An aspartate, set in a loop with a proline and a second aspartate nearby, marked this site on an inosine/xanthosine triphosphatase from Candidatus Uhrbacteria. The binder was an antibody Fv. All structures were predicted, and every effect on binding was a computer model's judgement of the interface rather than a measurement.

Target: MAVNVKQRPSCKALFSLGSKSPQKFLALYQALQELPIDPDGRIETIDTDSRVNTQPFGHEETLLGARNRAIAAKVFRPGSIAIGIESGIFKIENGYEDRAIVVACLGDLEFVETSAGLALPMDIVEQARLLGFENTTFGQVLAASHPEVDHRDPHRFLTDGKTSRIDLLVPPLLTVLRQTLAFKPRRNLPQV

Starting Fv: VH: EVQLQQSGVELVRAGSSVKMSCKASGYNFTKAKINWVKQRPGQGLEWIGYNRPSTGSTTYNEKFKGKTTLTVDKSSNTAYMQLRSLTSEDSAVYFCARFSLSSYELNGDYWGQGTTLTVSS VL: DIQMTQIPSSLSASLGDRVSISCRASQDVENRLNWYQQKPDGTIKLLIYFADYLQSGVPSRFSGSGSGTDYSLTISNLEQEDIATYFCQQRTFGPTTFGGGTKLEIK

The two are predicted to dock like this:
């Protein structure tokens, strides 16, 4: 017998995330919990290739990585809201920041948002550059000199425990999700 | 600071009903589900179900469907669980829990202290 | 429903020991697995989430590992405060379910 709507969320995925990263999954899960969408049973994670450097640098490379992940997820699960997330180093007037770019696709529609920036130590960025952005992230460099650092979430270390990678990802996710959901009900209606 | 404060110990007669509460503070009540978990003495934990305070909707473990009613009151940031037709099998500690992953301070779970229910014959 | 089997059901160890607790799921849970500590007074707190992420404020002597269907919680350098019952939990699809628990006693 079918599960009662009030008793169990649908097992059918509505969202496809182009990453197996726990941090990206948890951020999407939390963003959906803040919306009138029950995230349980509605997120499928898909291993995708960003086709950019391991440490993206600048807006264009970071956006391309996020877009490539979103498009790959959309191809894998047509009809879902496909999400791609990529973090990169951005040069600013007085140094460098880490920012993430979030891309949401619904059919032919694309919505893009950039996270708040987290300032990066200049020496860590330059060391990552010297080692090569193709294979070395700033998180890896930081963790090499600070063994307590989780290279998958160096943001906690850089903010004295105050801000995690998830904290920075939820706001841009909320923005693109609200934009996407505003169009999803209309996509099921006839064009007039 | 995030807190889930549960109502106090309940001693009730078999066949009756009881309603226990879970008051949330220190966060926006609508940002996460409130889960309920049963623990009988010397046994593991059983998930009962959850409310979504944002919508008022509920999801039940099939095992507890018909036994329990989960509700929320957004104006008081309080979740409630009612158990009906009580038997000795319902004697347990009942926890409410918020499962949240949105920040380092909210990344993970917050559990209430538990409400002990004893059902007498 | 996904069944979670925890081994051992009880464990006795000495201060300073290293212990491991096993949790097996009836199907792949994609590392969406948590570990909880329940103190003797009944209070419950999260130790490990997503199989191997340490919750903020939890001592580094706790660690998680595993993938697929097989997961472990390891406690190194046991301390008196580690007397507790430990539970695993999966949060993948369908109802969330818990392991049966492992009661840890110190000598």
């Amino acid at each position: 017998m079918a599960v009662n709507v009030k008793q169990r969320p649908s097992c059918k995925a509505l969202f496809s995330l182009g990453s197996k990263s726990p941090q990206k999954f948890l951020a999407l899960y939390q963003a959906l919990q803040e919306l009138p969408i029950d995230p349980d049973g509605r997120i499928e994670t898909i291993d995708t290739d960003s086709r950019v450097n391991t440490q993206p640098f600048g807006h264009e490379e970071t956006l391309l990585g996020a877009r490539n992940r979103a498009i790959a997820a959309k191809v894998f699960r047509p009809g879902s809201i496909a999400i791609g997330i990529e973090s990169g180093i951005f040069k600013i007037e007085n140094g460098y920041e880490d920012r993430a770019i979030v891309v949401a696709c619904l059919g032919d529609l694309e919505f893009v948002e950039t996270s708040a920036g987290l300032a990066l130590p200049m020496d860590i960025v330059e060391q990552a550059r010297l080692l090569g952005f193709e294979n070395t992230t700033f998180g890896q460099v930081l963790a090499a000199s600070h063994p307590e650092v989780d290279h998958r979430d160096p943001h906690r270390f850089l903010t004295d425990g105050k801000t995690s990678r998830i904290d920075l990802l939820v706001p841009p996710l909320l923005t693109v999700l609200r934009q996407t959901l505003a169009f999803k009900p209309r996509r099921n209606l006839p064009q007039v | 600071e995030v807190q889930l404060q549960q109502s106090g110990v309940e001693l009730v007669r078999a066949g009756s009903s009881v309603k226990m509460s879970c008051k949330a503070s220190g966060y926006n009540f609508t940002k996460a589900k409130i889960n309920w978990v049963k623990q009988r003495p010397g046994q593991g934990l059983e998930w009962i179900g959850y409310n979504r305070p944002s919508t008022g909707s509920t999801t039940y473990n099939e095992k507890f469907k018909g036994k329990t009613t989960l509700t929320v009151d957004k104006s008081s940031n309080t979740a409630y669980m009612q158990l009906r037709s009580l038997t000795s099998e319902d004697s347990a500690v009942y926890f409410c829990a918020r499962f949240s992953l949105s920040s380092y301070e909210l990344n993970g779970d917050y559990w209430g202290q538990g409400t002990t229910l004893t059902v007498s014959s | 429903d996904i069944q979670m089997t925890q081994i051992p059901s009880s464990l006795s160890a000495s201060l300073g020991d290293r212990v491991s607790i096993s949790c097996r799921a009836s199907q792949d849970v994609e590392n969406r697995l948590n570990w909880y500590q329940q103190k003797p007074d009944g209070t419950i707190k999260l130790l490990i989430y997503f199989a191997d992420y340490l919750q903020s404020g939890v001592p580094s002597r706790f660690s998680g590992s595993g993938s697929g269907t097989d997961y472990s919680l390891t406690i190194s350098n046991l301390e008196q405060e580690d007397i507790a019952t430990y539970f695993c939990q999966q949060r993948t699809f369908g109802p969330t379910t818990f392991g049966g628990g492992t009661k840890l006693e110190i000598k």

Heavy- and light-chain residues carry the prefixes H: and L: and are numbered sequentially along each chain; unprefixed residues are the target's. The starting Fv served as the initial working design.

The first design changed H:Arg52 to Tyr and H:Asn107 to Phe. The arginine, in CDR-H2, had hydrogen-bonded to the backbone of Leu35 and Ile37, while the asparagine had no lasting contact. The design underperformed badly in silico. It could not be placed reliably on the target, leaving the cause unclear.

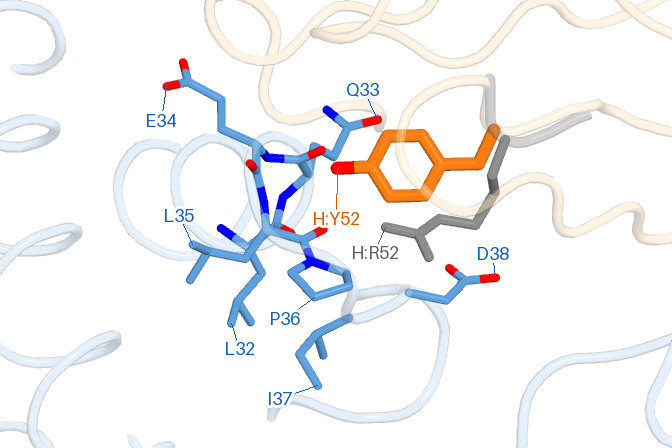
H:Arg52 to Tyr near Leu35, Ile37 and Asp38, with the old side chain gray, the new one orange and target residues blue. In every panel, a dashed line is a polar contact in that particular model; the description keeps to bonds found in a majority of the models.

Next came H:Lys33 to Arg, H:Thr59 to Ile and L:Arg32 to Phe. The lysine had formed salt bridges with Asp38 and Asp40, the threonine had grazed Asp38, and L:Arg32 had rested on Phe25. A far weaker binder was expected, with no dependable pose. Arginine kept the lysine's charge, but its broader tip may have fitted the loop poorly.

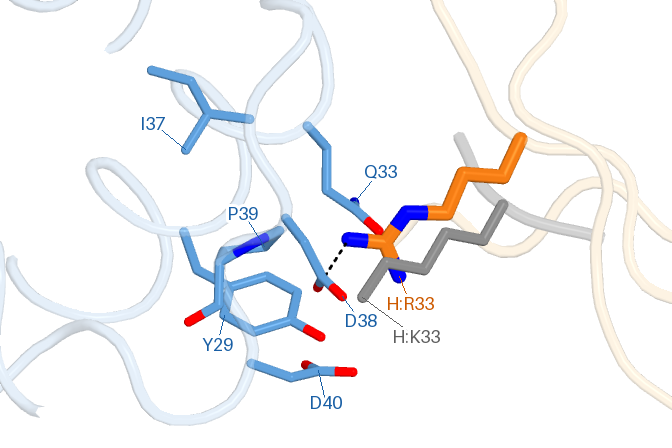
H:Lys33 to Arg beside Asp38 and Asp40.

Another design combined H:Ser103 to Phe, L:Phe93 to Trp and L:Gly94 to Asp. The serine had brushed Ser164 and Asp167, the phenylalanine had lain against Gly41, and the glycine had no regular partner. It underperformed heavily in silico. Its placement was uncertain; added bulk, or another acid near the acidic loop, may have interfered.

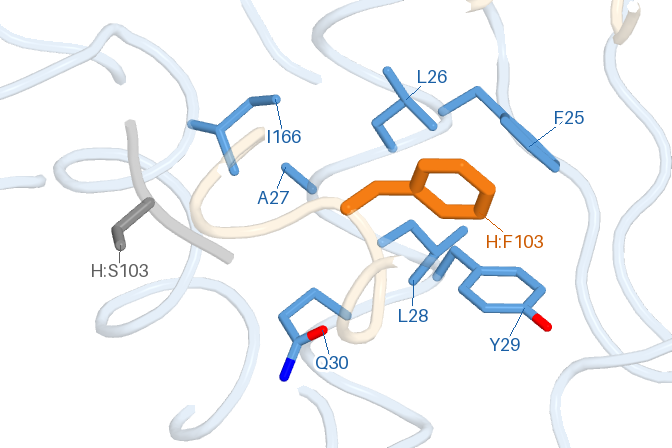
H:Ser103 to Phe near Leu26, Tyr29 and Gln30.

H:Arg52 to Lys was then tried with H:Leu101 to Asp and L:Phe50 to Ile. The arginine had held the loop backbone, the leucine had touched Leu26, and the phenylalanine had covered Pro22, Phe25 and Leu26. Much weaker binding was expected. No convincing complex emerged, plausibly because the helix's nonpolar face lost a ring and was offered a charge.

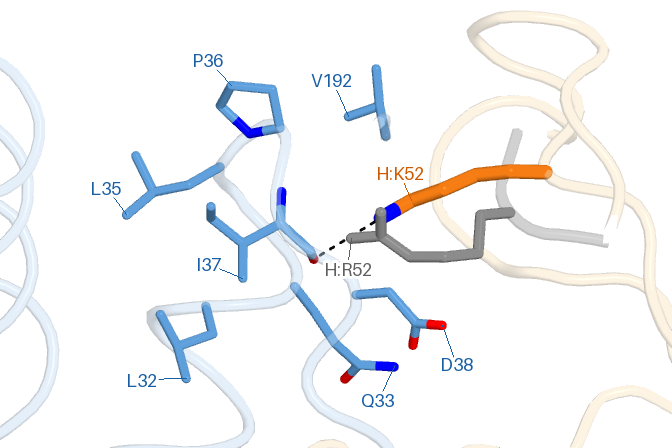
H:Arg52 to Lys beside Leu35, Ile37 and Asp38.

H:Tyr50 to Ile, L:Tyr49 to Met and L:Tyr53 to Asn replaced tyrosines that had, respectively, hydrogen-bonded to Asp38 and Asp40, touched Leu26, and leaned on Pro22, Gln23 and Arg152. In silico, this design underperformed by a wide margin. Its pose was unreliable, perhaps from losing so much aromatic surface at once.

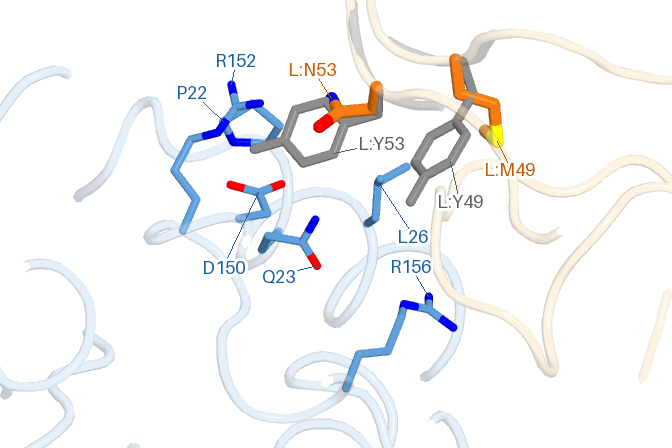
L:Tyr53 to Asn and L:Tyr49 to Met around Pro22, Leu26 and Arg152.

H:Arg52 to Ser shortened the residue gripping the loop, while L:Tyr49 to Trp enlarged the framework residue on Leu26. The pair was expected to make a far weaker binder. Without a trustworthy pose, lost reach and added crowding both remained possible causes.

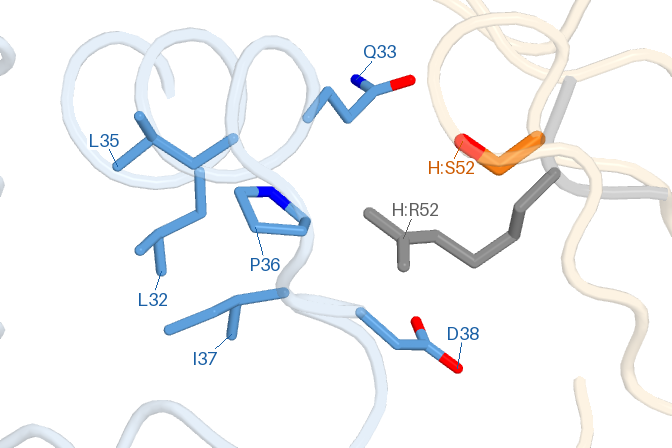
H:Arg52 to Ser beside Leu35, Pro36 and Ile37.

The following design joined H:Arg52 to Phe with H:Ser102 to Arg and H:Glu105 to Pro, both in CDR-H3. H:Arg52 had bonded to the loop, the serine had touched Gln30, and the glutamate had no stable contact. It outperformed the start in silico and became the working design. H:Phe52 packed against Gln33, Pro36 and Asp38, so the arginine's backbone bonds were dispensable here. H:Arg102 lay along Gln30 and Val170 and formed salt bridges with Glu34 and Asp167, probably outweighing the lost bridge from H:Lys31 to Glu34.

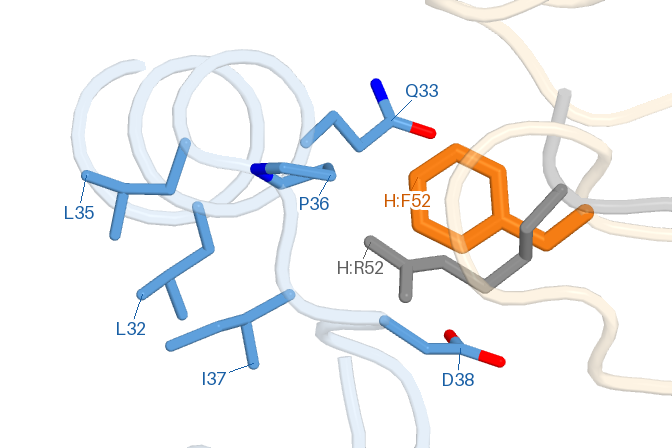
H:Arg52 to Phe against Gln33, Pro36 and Asp38.

H:Ser54 to Gly and H:Thr55 to Ser trimmed two residues resting on Pro36, and H:Arg102 to Ser removed the link to Glu34 and Asp167. This design underperformed the working design in silico. The pose moved, Pro36 lost packing, and H:Ser102 only skimmed Ile166, consistent with a need for a long cation between those acidic helix residues.

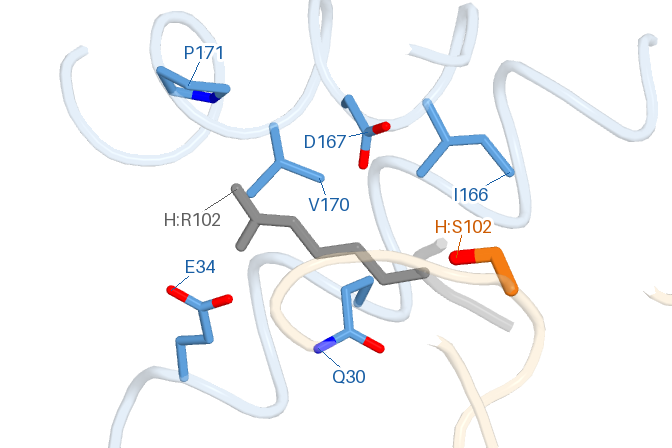
H:Arg102 to Ser among Gln30, Glu34 and Asp167.

Then came H:Tyr104 to Asp, L:Tyr53 to Phe and L:Phe93 to Gln. H:Tyr104 had grazed Lys162 and Asp167, L:Tyr53 had packed on Pro22, Gln23 and Arg152 while hydrogen-bonding to the last, and L:Phe93 had by now only brushed Arg8. A stronger binder was expected, and all three were kept. In a shifted pose, L:Phe53 preserved the packing, suggesting the hydroxyl was unnecessary. The contacts did not explain the gain: H:Asp104 sat near the like-charged Asp167, and L:Glu30 lost a salt bridge to Arg8.

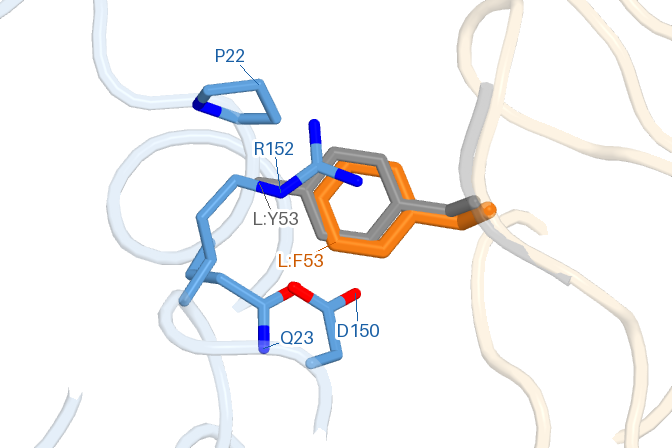
L:Tyr53 to Phe against Pro22, Gln23 and Arg152.

H:Ser103 to Gly and L:Thr92 to Tyr altered a serine in faint contact with Arg156 and a threonine with no consistent partner. The result outperformed the working design in silico and replaced it. Neither new residue made steady contact, but H:Arg102 gained a hydrogen bond to Gln30, perhaps because a neighboring glycine let the loop settle.

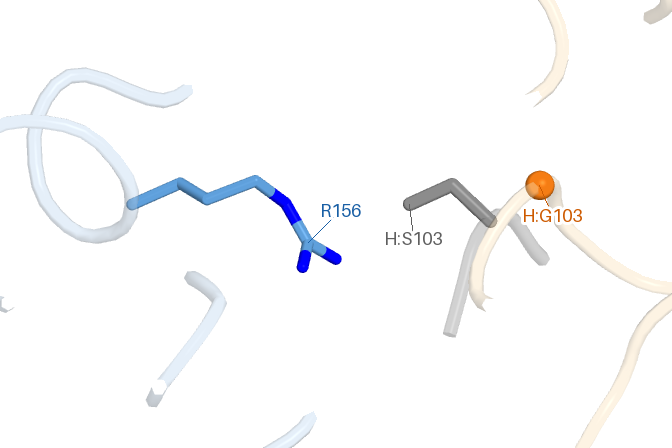
H:Ser103 to Gly near Arg156.

A further design carried H:Phe52 to Tyr, H:Thr55 to Ser and H:Asp104 to Lys. The ring had lain on Gln33, Pro36 and Asp38, the threonine on Pro36, and the aspartate near Asp167. It performed comparably in silico and was not adopted. The pose moved, H:Tyr52 hydrogen-bonded to the Glu34 backbone, and H:Lys33 traded its salt bridges for backbone bonds to Leu32 and Leu35. Gains and losses may have cancelled.

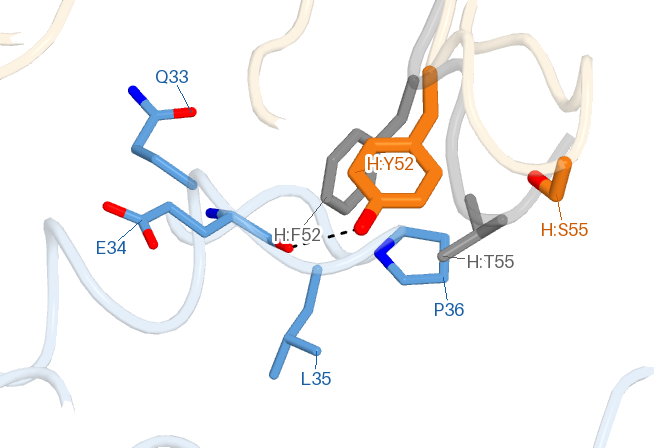
H:Phe52 to Tyr and H:Thr55 to Ser along Glu34, Leu35 and Pro36.

H:Asn28 to Asp, H:Leu101 to Tyr and L:Gly94 to Arg followed. Of the old residues, only the leucine had a steady contact, with Tyr29. This design was expected to be a stronger binder and became the working design. In an altered pose, H:Tyr101 spanned Leu26 and Tyr29, and its backbone hydrogen-bonded to Gln30. L:Arg94 formed a salt bridge with Asp38, despite Arg42 nearby, as H:Lys33 again turned to the target's backbone. Broader helix coverage and the new ion pair probably contributed.

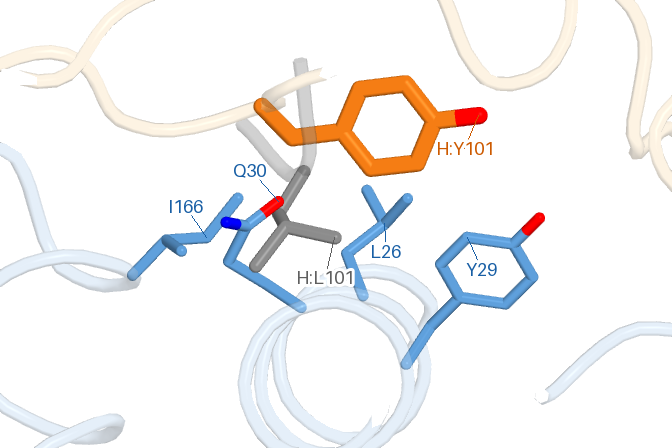
H:Leu101 to Tyr beside Leu26, Tyr29 and Gln30.

H:Ser100 to Gly and L:Phe53 to Asn removed a hydroxyl bonded to Gln30 and a ring lying across Pro22, Gln23, Leu26 and Arg152. The design underperformed severely in silico. As with the earlier Asn at this position, no credible pose remained, suggesting that this patch needed a ring.

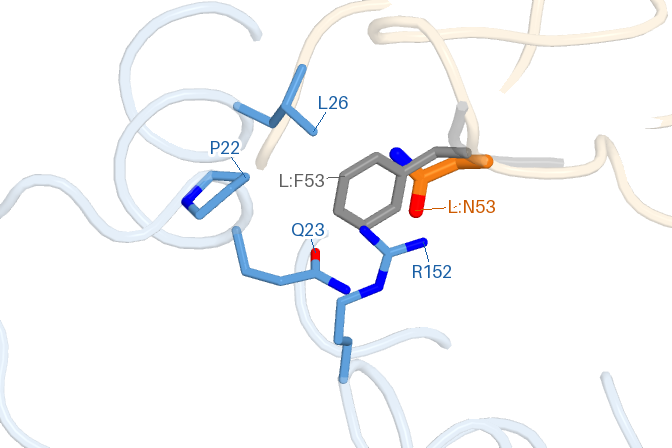
L:Phe53 to Asn near Pro22, Leu26 and Arg152.

H:Ser100 to Gly was also tried with H:Phe99 to Asp and L:Val29 to Ile. Besides the serine's bond to Gln30, there had been only a light touch of the phenylalanine on Gln33. A weaker binder was expected. A shifted pose survived, pointing to L:Asn53 as the likelier cause of the previous collapse. The serine's bond disappeared and H:Lys33 left the target's backbone for Asp38, either of which may have contributed.

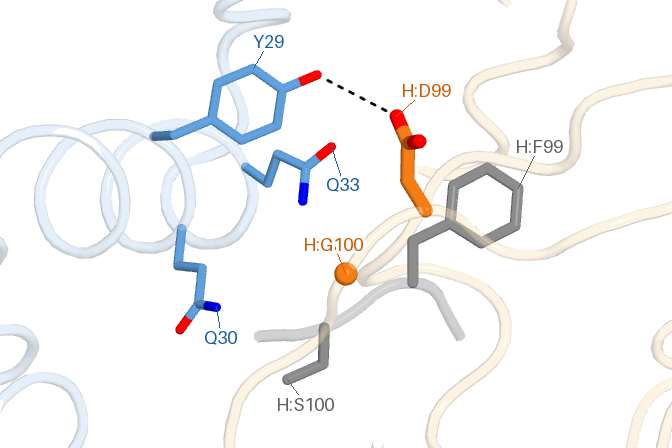
H:Ser100 to Gly and H:Phe99 to Asp near Tyr29, Gln30 and Gln33.

The design that introduced H:Tyr101 and L:Arg94 was the best overall, with a confidently modelled interface, and was expected to be a far stronger binder than the start.

Final Fv: VH: EVQLQQSGVELVRAGSSVKMSCKASGYDFTKAKINWVKQRPGQGLEWIGYNFPSTGSTTYNEKFKGKTTLTVDKSSNTAYMQLRSLTSEDSAVYFCARFSYRGDPLNGDYWGQGTTLTVSS VL: DIQMTQIPSSLSASLGDRVSISCRASQDVENRLNWYQQKPDGTIKLLIYFADFLQSGVPSRFSGSGSGTDYSLTISNLEQEDIATYFCQQRYQRPTTFGGGTKLEIK

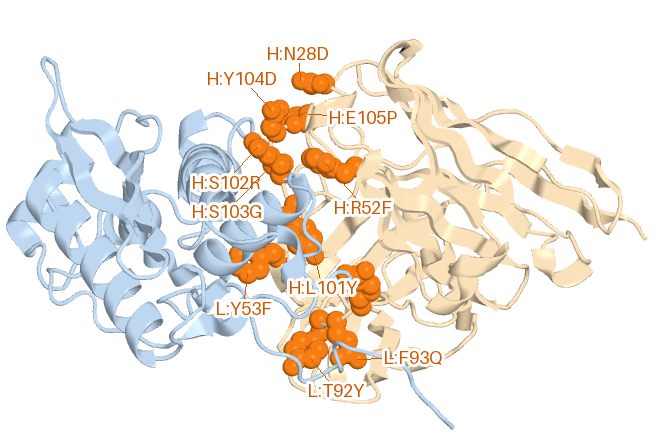
The final complex, with the target pale blue, the binder pale orange and substituted side chains as orange spheres.

Although substitutions were only tested in groups, the predictions favored aromatic cover from Pro22 to Tyr29, supplied by L:Tyr49, L:Phe50, L:Phe53 and H:Tyr101, and a ring at H:52 against Pro36. They favored cations facing the acids: H:Arg102 between Glu34 and Asp167, L:Arg91 at Asp40 and L:Arg94 at Asp38. H:Lys33 donated hydrogen bonds to the target's backbone, H:Ser100 bonded to Gln30, and L:Asp52 paired with Arg152. They disfavored designs that stripped rings from the helix face, shortened H:Arg102, or put bulk at H:103 or an acid at H:101.